Engineer: The target is a TniQ family protein from Bacillaceae, possibly a single domain of it. Its site combines helices and loops, and the binder is a 64-residue minibinder.

Target: MINFLPQIYENELLYSVIARYQRMTGIVSKRALVEDLFGRIIKYYSSLFPQYIQSFVDNLPLGSKITVKELIQNHTMYSFYTAFLSEKKANTVYQHMAYGNKGAKINPKQLIGLGGSKVRFQNI

Starting binder: MTDEEILALFLRRVDEKGGAESPAIAFEIVHRELGAWDLDHAEQVNRVFAAGKEILAERKAAMQ

Folding the sequences together gives this model.
């Protein structure tokens, strides 16, 4: 459990919050940074398609009012990925972002309409 | 690049990719051109993200 998280600003992506936290703490290793914030090892953390957001929230200081739903909906690219997906497909993306493969296993390129694209989700 | 130049690039990429089907692709391309993950670009990326969200909300409302 971390002792403090900087205030999450309106329209701020989670990767930006992580970058500010890194600057505040001086943690050099990106792997150590993610482990500190999420309270677990995440082998392939993607900055623009995060997963295990429930673990991030569980690792916040006591009395934090930030929810998984608020983070996914307002502080990730979720709205871009799911803008024109059916409700069922959008929920599948949500479950994967919240819980990783335990929530839903997805092929992001096929699910969110990026099939055949050379777009890659950048890892930390 | 200025915020206005980046937003214009975003809109052009959305239009080139068929708009409604590829907003994530357009943003990923713009994000690559802004540079990788780093703090010096984060505020600008957040502003472009906010502007992109508003555009998508308008397009979704128009589809109803």
């Amino acid at each position: 459990m971390i002792n403090f998280l900087p205030q999450i600003y309106e329209n701020e992506l989670l990767y930006s919050v992580i970058a500010r936290y890194q600057r505040m703490t001086g943690i050099v290793s990106k792997r150590a940074l993610v482990e500190d914030l999420f309270g677990r090892i995440i082998k392939y953390y993607s900055s623009l398609f995060p997963q295990y957001i429930q673990s991030f929230v569980d690792n916040l200081p006591l009395g934090s009012k930030i929810t998984v739903k608020e983070l996914i909906q307002n502080h990730t690219m979720y709205s871009f990925y799911t803008a024109f997906l059916s409700e069922k497909k959008a929920n599948t993306v949500y479950q994967h972002m919240a819980y990783g493969n335990k929530g839903a296993k997805i092929n992001p390129k096929q699910l969110i309409g990026l099939g055949g694209s050379k777009v890659r989700f950048q890892n930390i | 690049m200025t915020d206005e130049e980046i937003l214009a690039l975003f809109l052009r990429r959305v239009d080139e990719k068929g708009g409604a089907e590829s907003p994530a692709i357009a943003f990923e391309i713009v994000h690559r051109e802004l540079g990788a993950w780093d703090l010096d670009h984060a505020e600008q990326v957040n502003r472009v993200f906010a502007a992109g969200k508003e555009i998508l909300a308008e397009r979704k409302a128009a589809m109803q």

Analyst: The site offers an aromatic patch at target Phe80, Tyr81 and Phe84, another surface around Tyr15, and polar groups at Asn11 and Ser16. Every structure and outcome here is computed rather than measured.

Engineer: What does Ala42→Phe + Lys53→Phe do to the binder?

Analyst: Ala42 rests against target Ser16, while Lys53 touches target Phe80 and hydrogen-bonds to Asn11 and the Asn74 backbone. The pair is predicted to be strongly deleterious. No reliable pose emerges; crowding or lost hydrogen bonds could be responsible.

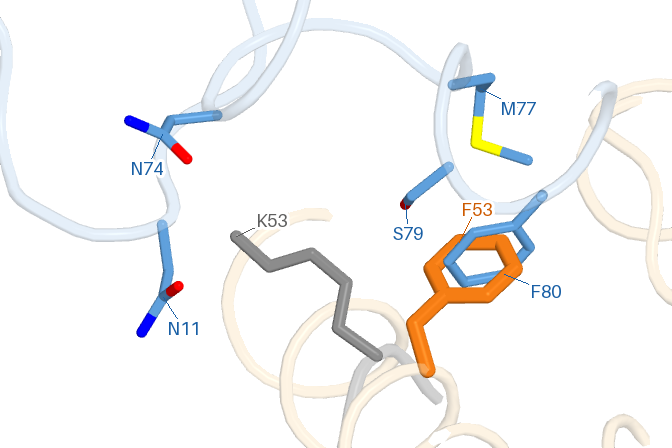
Lys53→Phe overlaid on the earlier pose near target Asn11, Asn74 and Phe80, with the old side chain gray, the new orange and target residues blue. Only one of the repeated predictions is pictured each time, with dashes for its possible hydrogen bonds; the text follows the consensus of the predictions, so the two can differ.

Engineer: And Ala20→Arg + Ile25→Glu?

Analyst: Ala20 grazes target Phe84, and Ile25 target Ser117. The modelled interface improves greatly, making this the working design. The new residues only brush target Ile112 and Gly115, but the binder shifts: its Ala24 gains target Met77 and Phe80, while its Met63 leaves Phe84. That reseating may explain the gain, though neither substitution is isolated.

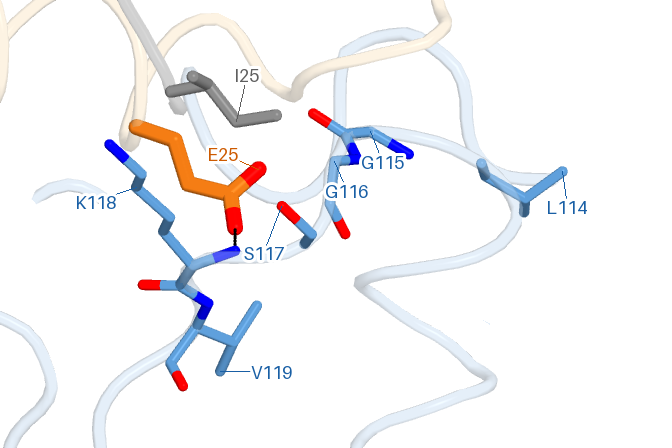
Ile25→Glu beside target Gly115 and Ser117.

Engineer: What about Arg20→Gln + Phe49→Trp?

Analyst: Arg20 skims target Ile112; Phe49 nestles among target Asn11, Leu13, Thr76, Met77 and Phe80. This variant is expected to be a much weaker binder. Its placement is uncertain, perhaps because tryptophan overfills that pocket.

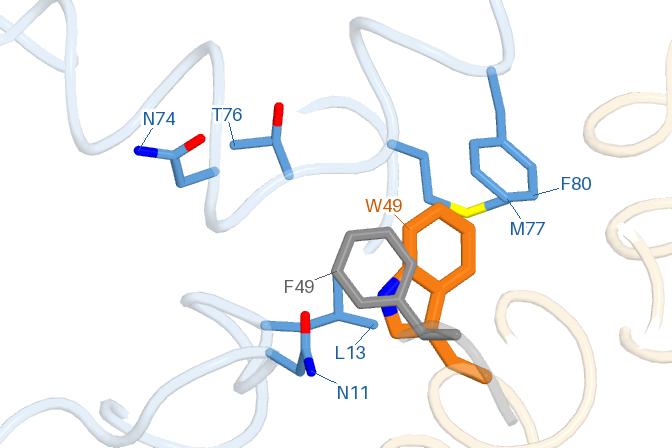
Phe49→Trp among target Leu13, Met77 and Phe80.

Engineer: How does Leu39→Glu + Leu56→Lys fare?

Analyst: Leu39 lies against target Tyr15 and Ala19, and Leu56 against target Phe80. The change is computed to be highly unfavorable. There is no dependable pose, but charges plausibly suit these nonpolar surfaces poorly.

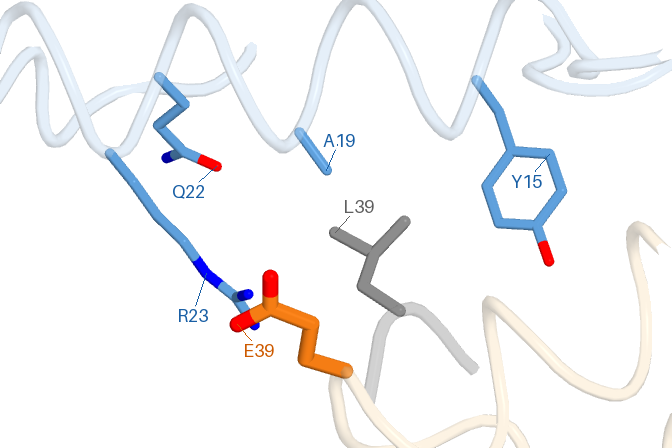
Leu39→Glu overlaid on the earlier pose near target Tyr15, Ala19 and Arg23.

Engineer: Take Glu25→Ser + Glu28→Gln + Lys53→Tyr.

Analyst: The glutamates lightly touch target Gly115 and Arg120, respectively; Lys53 hydrogen-bonds to target Asn11 and meets Phe80. Together the substitutions are predicted to impair binding severely. With no clear pose, losing the lysine's bond or the acidic charges is only a possible cause.

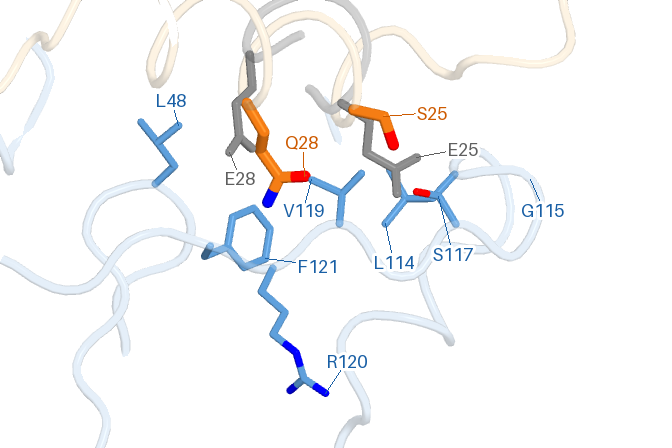
Glu25→Ser + Glu28→Gln near target Gly115 and Arg120.

Engineer: What happens with Ala24→Leu + Arg32→Glu + Phe49→Val?

Analyst: Ala24 contacts target Met77, Phe80 and Tyr81, Arg32 sits near the similarly charged target Arg120, and Phe49 fills its pocket. The modelled interface deteriorates sharply. In a shifted pose, Leu24 meets target Tyr81 and Ile112, and Val49 retains only target Leu13 and Phe80. Lost packing probably outweighs any charge relief from Glu32.

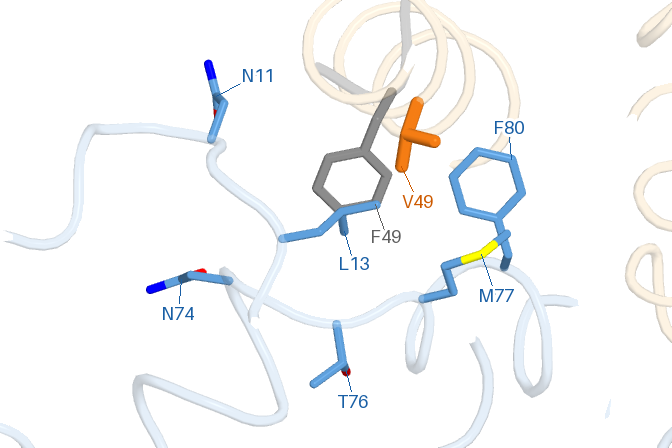
Phe49→Val among target Leu13, Met77 and Phe80.

Engineer: And Glu21→Arg + Phe27→Lys?

Analyst: Glu21 grazes target Phe84, while Phe27, on helix 2, covers target Met77 and Phe80. A far weaker binder is expected. Arg21 brushes target Ile112, Lys27 finds no lasting partner, and the binder moves, pulling its Pro23 off target Phe80 and Phe84. The ring likely anchors this helix.

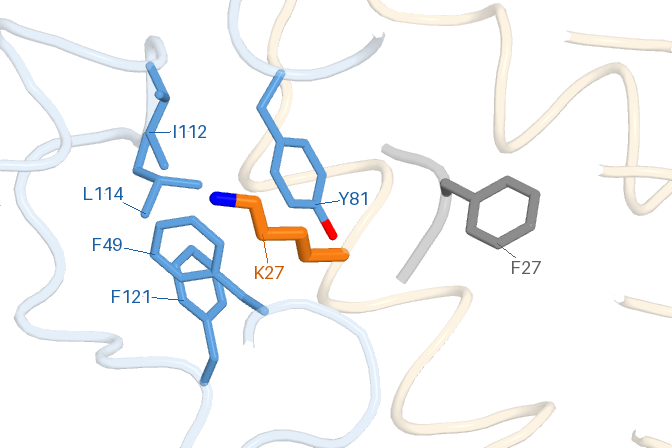
Phe27→Lys, with the old binder overlaid on the new pose, near target Tyr81, Ile112 and Leu114.

Engineer: What does a round with Ala24→Met + Leu56→Trp give?

Analyst: Both original residues touch target Phe80, with Ala24 also against Met77 and Tyr81. The result is computed to be very unfavorable. No convincing pose forms, possibly because both larger side chains crowd the same patch.

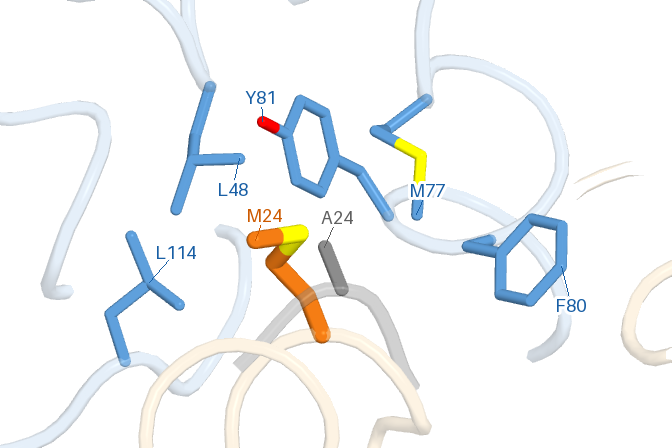
Ala24→Met near target Met77, Phe80 and Tyr81.

Engineer: How about Glu25→Asp + Arg32→His + Asp38→Leu?

Analyst: Glu25 skims target Gly115, Arg32 neighbors target Arg120, and Asp38 skims target Tyr15. The set is predicted to be severely deleterious. It yields no trustworthy pose, and those light contacts do not explain why.

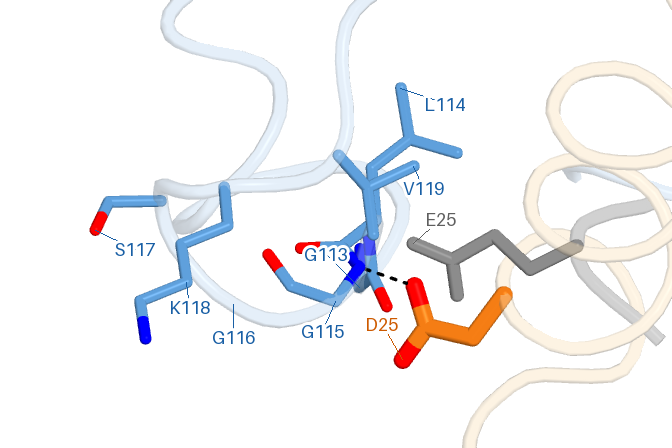
Glu25→Asp beside target Gly115 and Ser117.

Engineer: Consider Arg32→Thr + Met63→Leu.

Analyst: Arg32 still faces target Arg120, and Met63 has no persistent contact. This pair is predicted to be beneficial and joins the working design. Neither new residue holds the target steadily, but binder Leu39 gains target Arg23, and binder Phe49 gains target Asn74. Relief of charge repulsion may contribute.

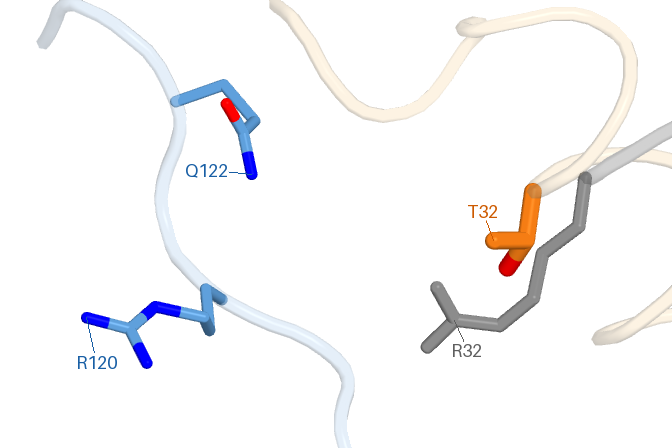
Arg32→Thr near target Arg120 and Gln122.

Engineer: What of Gly19→Pro + Leu39→Val?

Analyst: Both sit in loops, Gly19 grazing target Ile112 and Leu39 resting on target Ala19 and Arg23. The modelled interface deteriorates greatly. Pro19 reaches target Phe84, but Val39 scarcely reaches the leucine's partners. Binder Pro23 loses target Phe84, and binder Ala24 loses Met77 and Phe80, suggesting that helix 2 loosens.

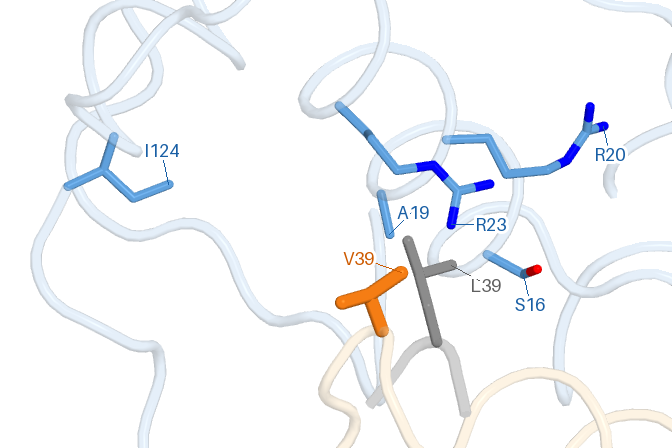
Leu39→Val near target Ala19 and Arg23.

Engineer: And Pro23→Tyr + Lys60→Ala?

Analyst: Pro23 lies against target Phe80 and Phe84; Lys60 brushes target Thr82 and Ala83. The substitutions are predicted to impair binding heavily. The pose is unresolved, but compact, rigid proline may fit the start of helix 2 better than tyrosine.

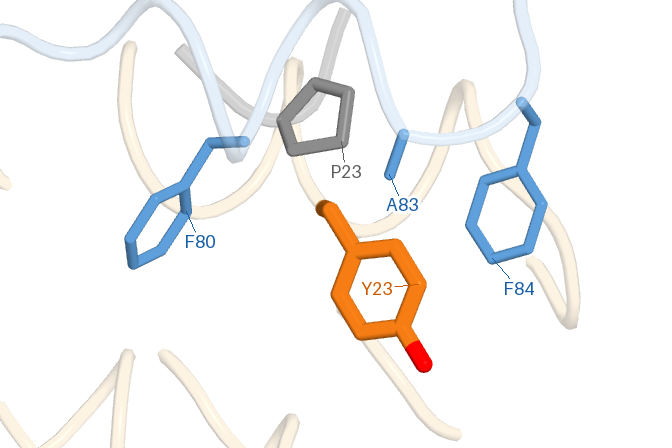
Pro23→Tyr beside target Phe80, Ala83 and Phe84.

Engineer: What about Gly19→Pro + Ala36→Ile + Leu39→Val?

Analyst: Gly19 grazes target Ile112, Ala36 grazes target Tyr15, and Leu39 meets target Ala19 and Arg23. This is expected to be a stronger binder and becomes the working design. Pro19 brushes target Leu114, and binder Glu25 gains target Lys109. Target Tyr15 now contacts binder Val39 and Ala42 and hydrogen-bonds to the Asp38 backbone.

Only Ala36→Ile separates this from the earlier Gly19→Pro + Leu39→Val round, so it makes the difference in this background. Since Ile36 has no stable target contact, it may act by shaping the loop, as branching near the backbone restricts flexibility.

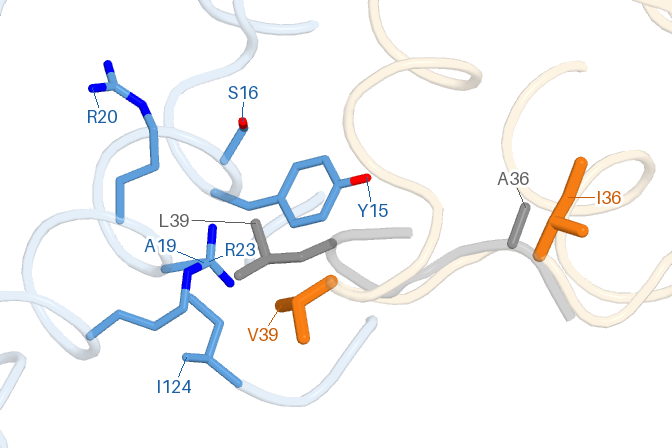
Ala36→Ile + Leu39→Val near target Tyr15, Ala19 and Arg23.

Engineer: How does Ala24→Met + Gly52→Gln + Leu56→Phe compare?

Analyst: All three original residues meet target Phe80, Gly52 only faintly, and Ala24 also meets Met77 and Tyr81. The combination is computed to be strongly unfavorable. Met24 adds target Leu48 and Ile112, Gln52 rests on Phe80, and Phe56 moves to target Ala83 and Phe84. However, binder Pro23, Glu25 and Phe49 lose target Phe84, Lys109 and Asn11, respectively. Added bulk seems to disturb the existing fit.

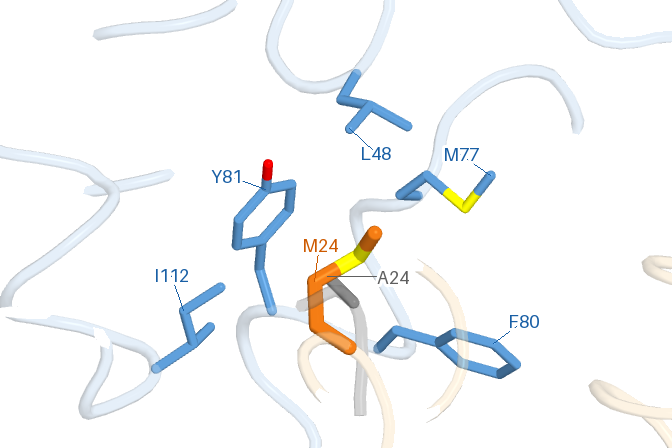
Ala24→Met among target Leu48, Met77, Tyr81 and Ile112.

Engineer: And Ala24→Ile + Glu25→Asn?

Analyst: Ala24 sits against target Met77, Phe80 and Tyr81, and Glu25 against target Lys109 and Val119. The pair is predicted to be deleterious, though less drastically. Ile24 keeps those partners and adds target Leu48, while Asn25 loses Lys109 and makes only glancing contacts. Removing an acid near lysine, or enlarging residue 24, could be the cost.

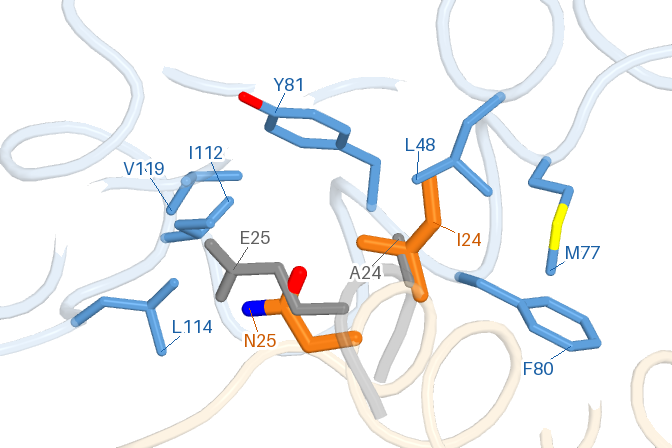
Ala24→Ile + Glu25→Asn near target Leu48, Phe80 and Val119.

Engineer: What follows from Phe27→His + Leu56→Arg?

Analyst: Phe27 covers target Met77 and Phe80, and Leu56 also touches Phe80. The modelled interface deteriorates substantially. The binder shifts, His27 going to target Leu114 and Val119 and Arg56 just reaching target Phe84. Binder Pro23 and Ala24 also leave Phe80, suggesting that this patch needs nonpolar partners.

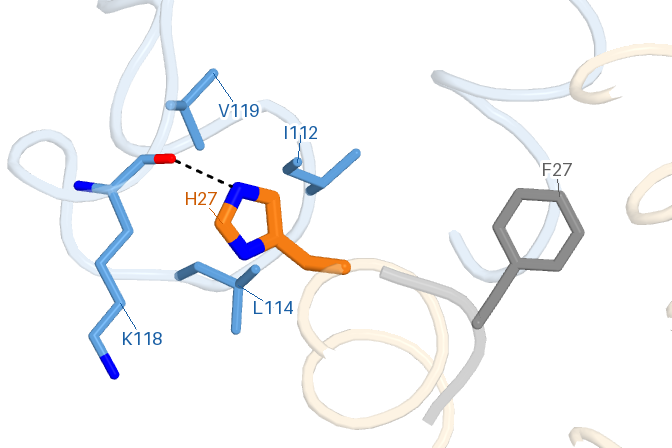
Phe27→His, with the old binder overlaid on the new pose, near target Leu114 and Val119.

Engineer: Which design comes out best overall?

Analyst: The one carrying Gly19→Pro + Ala20→Arg + Ile25→Glu + Arg32→Thr + Ala36→Ile + Leu39→Val + Met63→Leu. Its interface is confidently modelled, and it is expected to be a much stronger binder than the start.

Final binder: MTDEEILALFLRRVDEKGPRESPAEAFEIVHTELGIWDVDHAEQVNRVFAAGKEILAERKAALQ

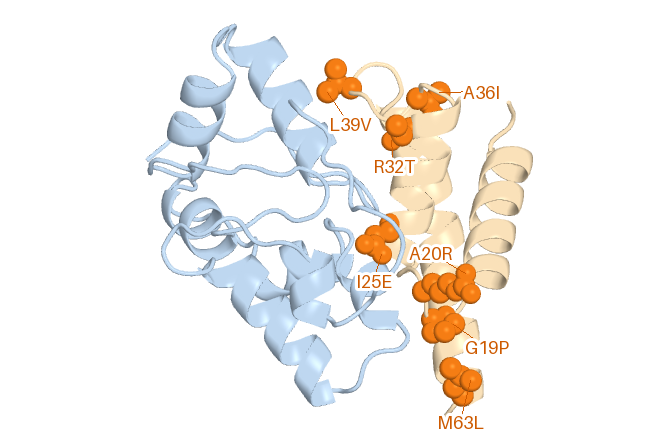
The final complex, with the target pale blue, the binder pale orange and side chains that differ from the start as orange spheres.

Engineer: So what does this target want from a binder?

Analyst: The predictions favor closely fitted nonpolar packing around target Met77 and Phe80: phenylalanine at binder positions 27 and 49, compact Pro23 and Ala24, and Leu56. Binder Trp37, Val39, Ala42 and Val45 gather around target Tyr15, with Ile36 apparently helping indirectly. Hydrogen bonds run from binder Asn46 to target Ser16 and the Leu13 backbone, and from binder Lys53 to target Asn11 and the Asn74 backbone. At the rim, the favored design has an acid near target Lys109 and neutral Thr32 in place of the arginine near target Arg120.

The predictions disfavor extra bulk in the packed center, charged or polar replacements for its nonpolar residues, resizing binder Phe49, and aromatic rings at position 53. Because the substitutions come in groups, these preferences remain inferences, and a change's value can depend on its neighbors.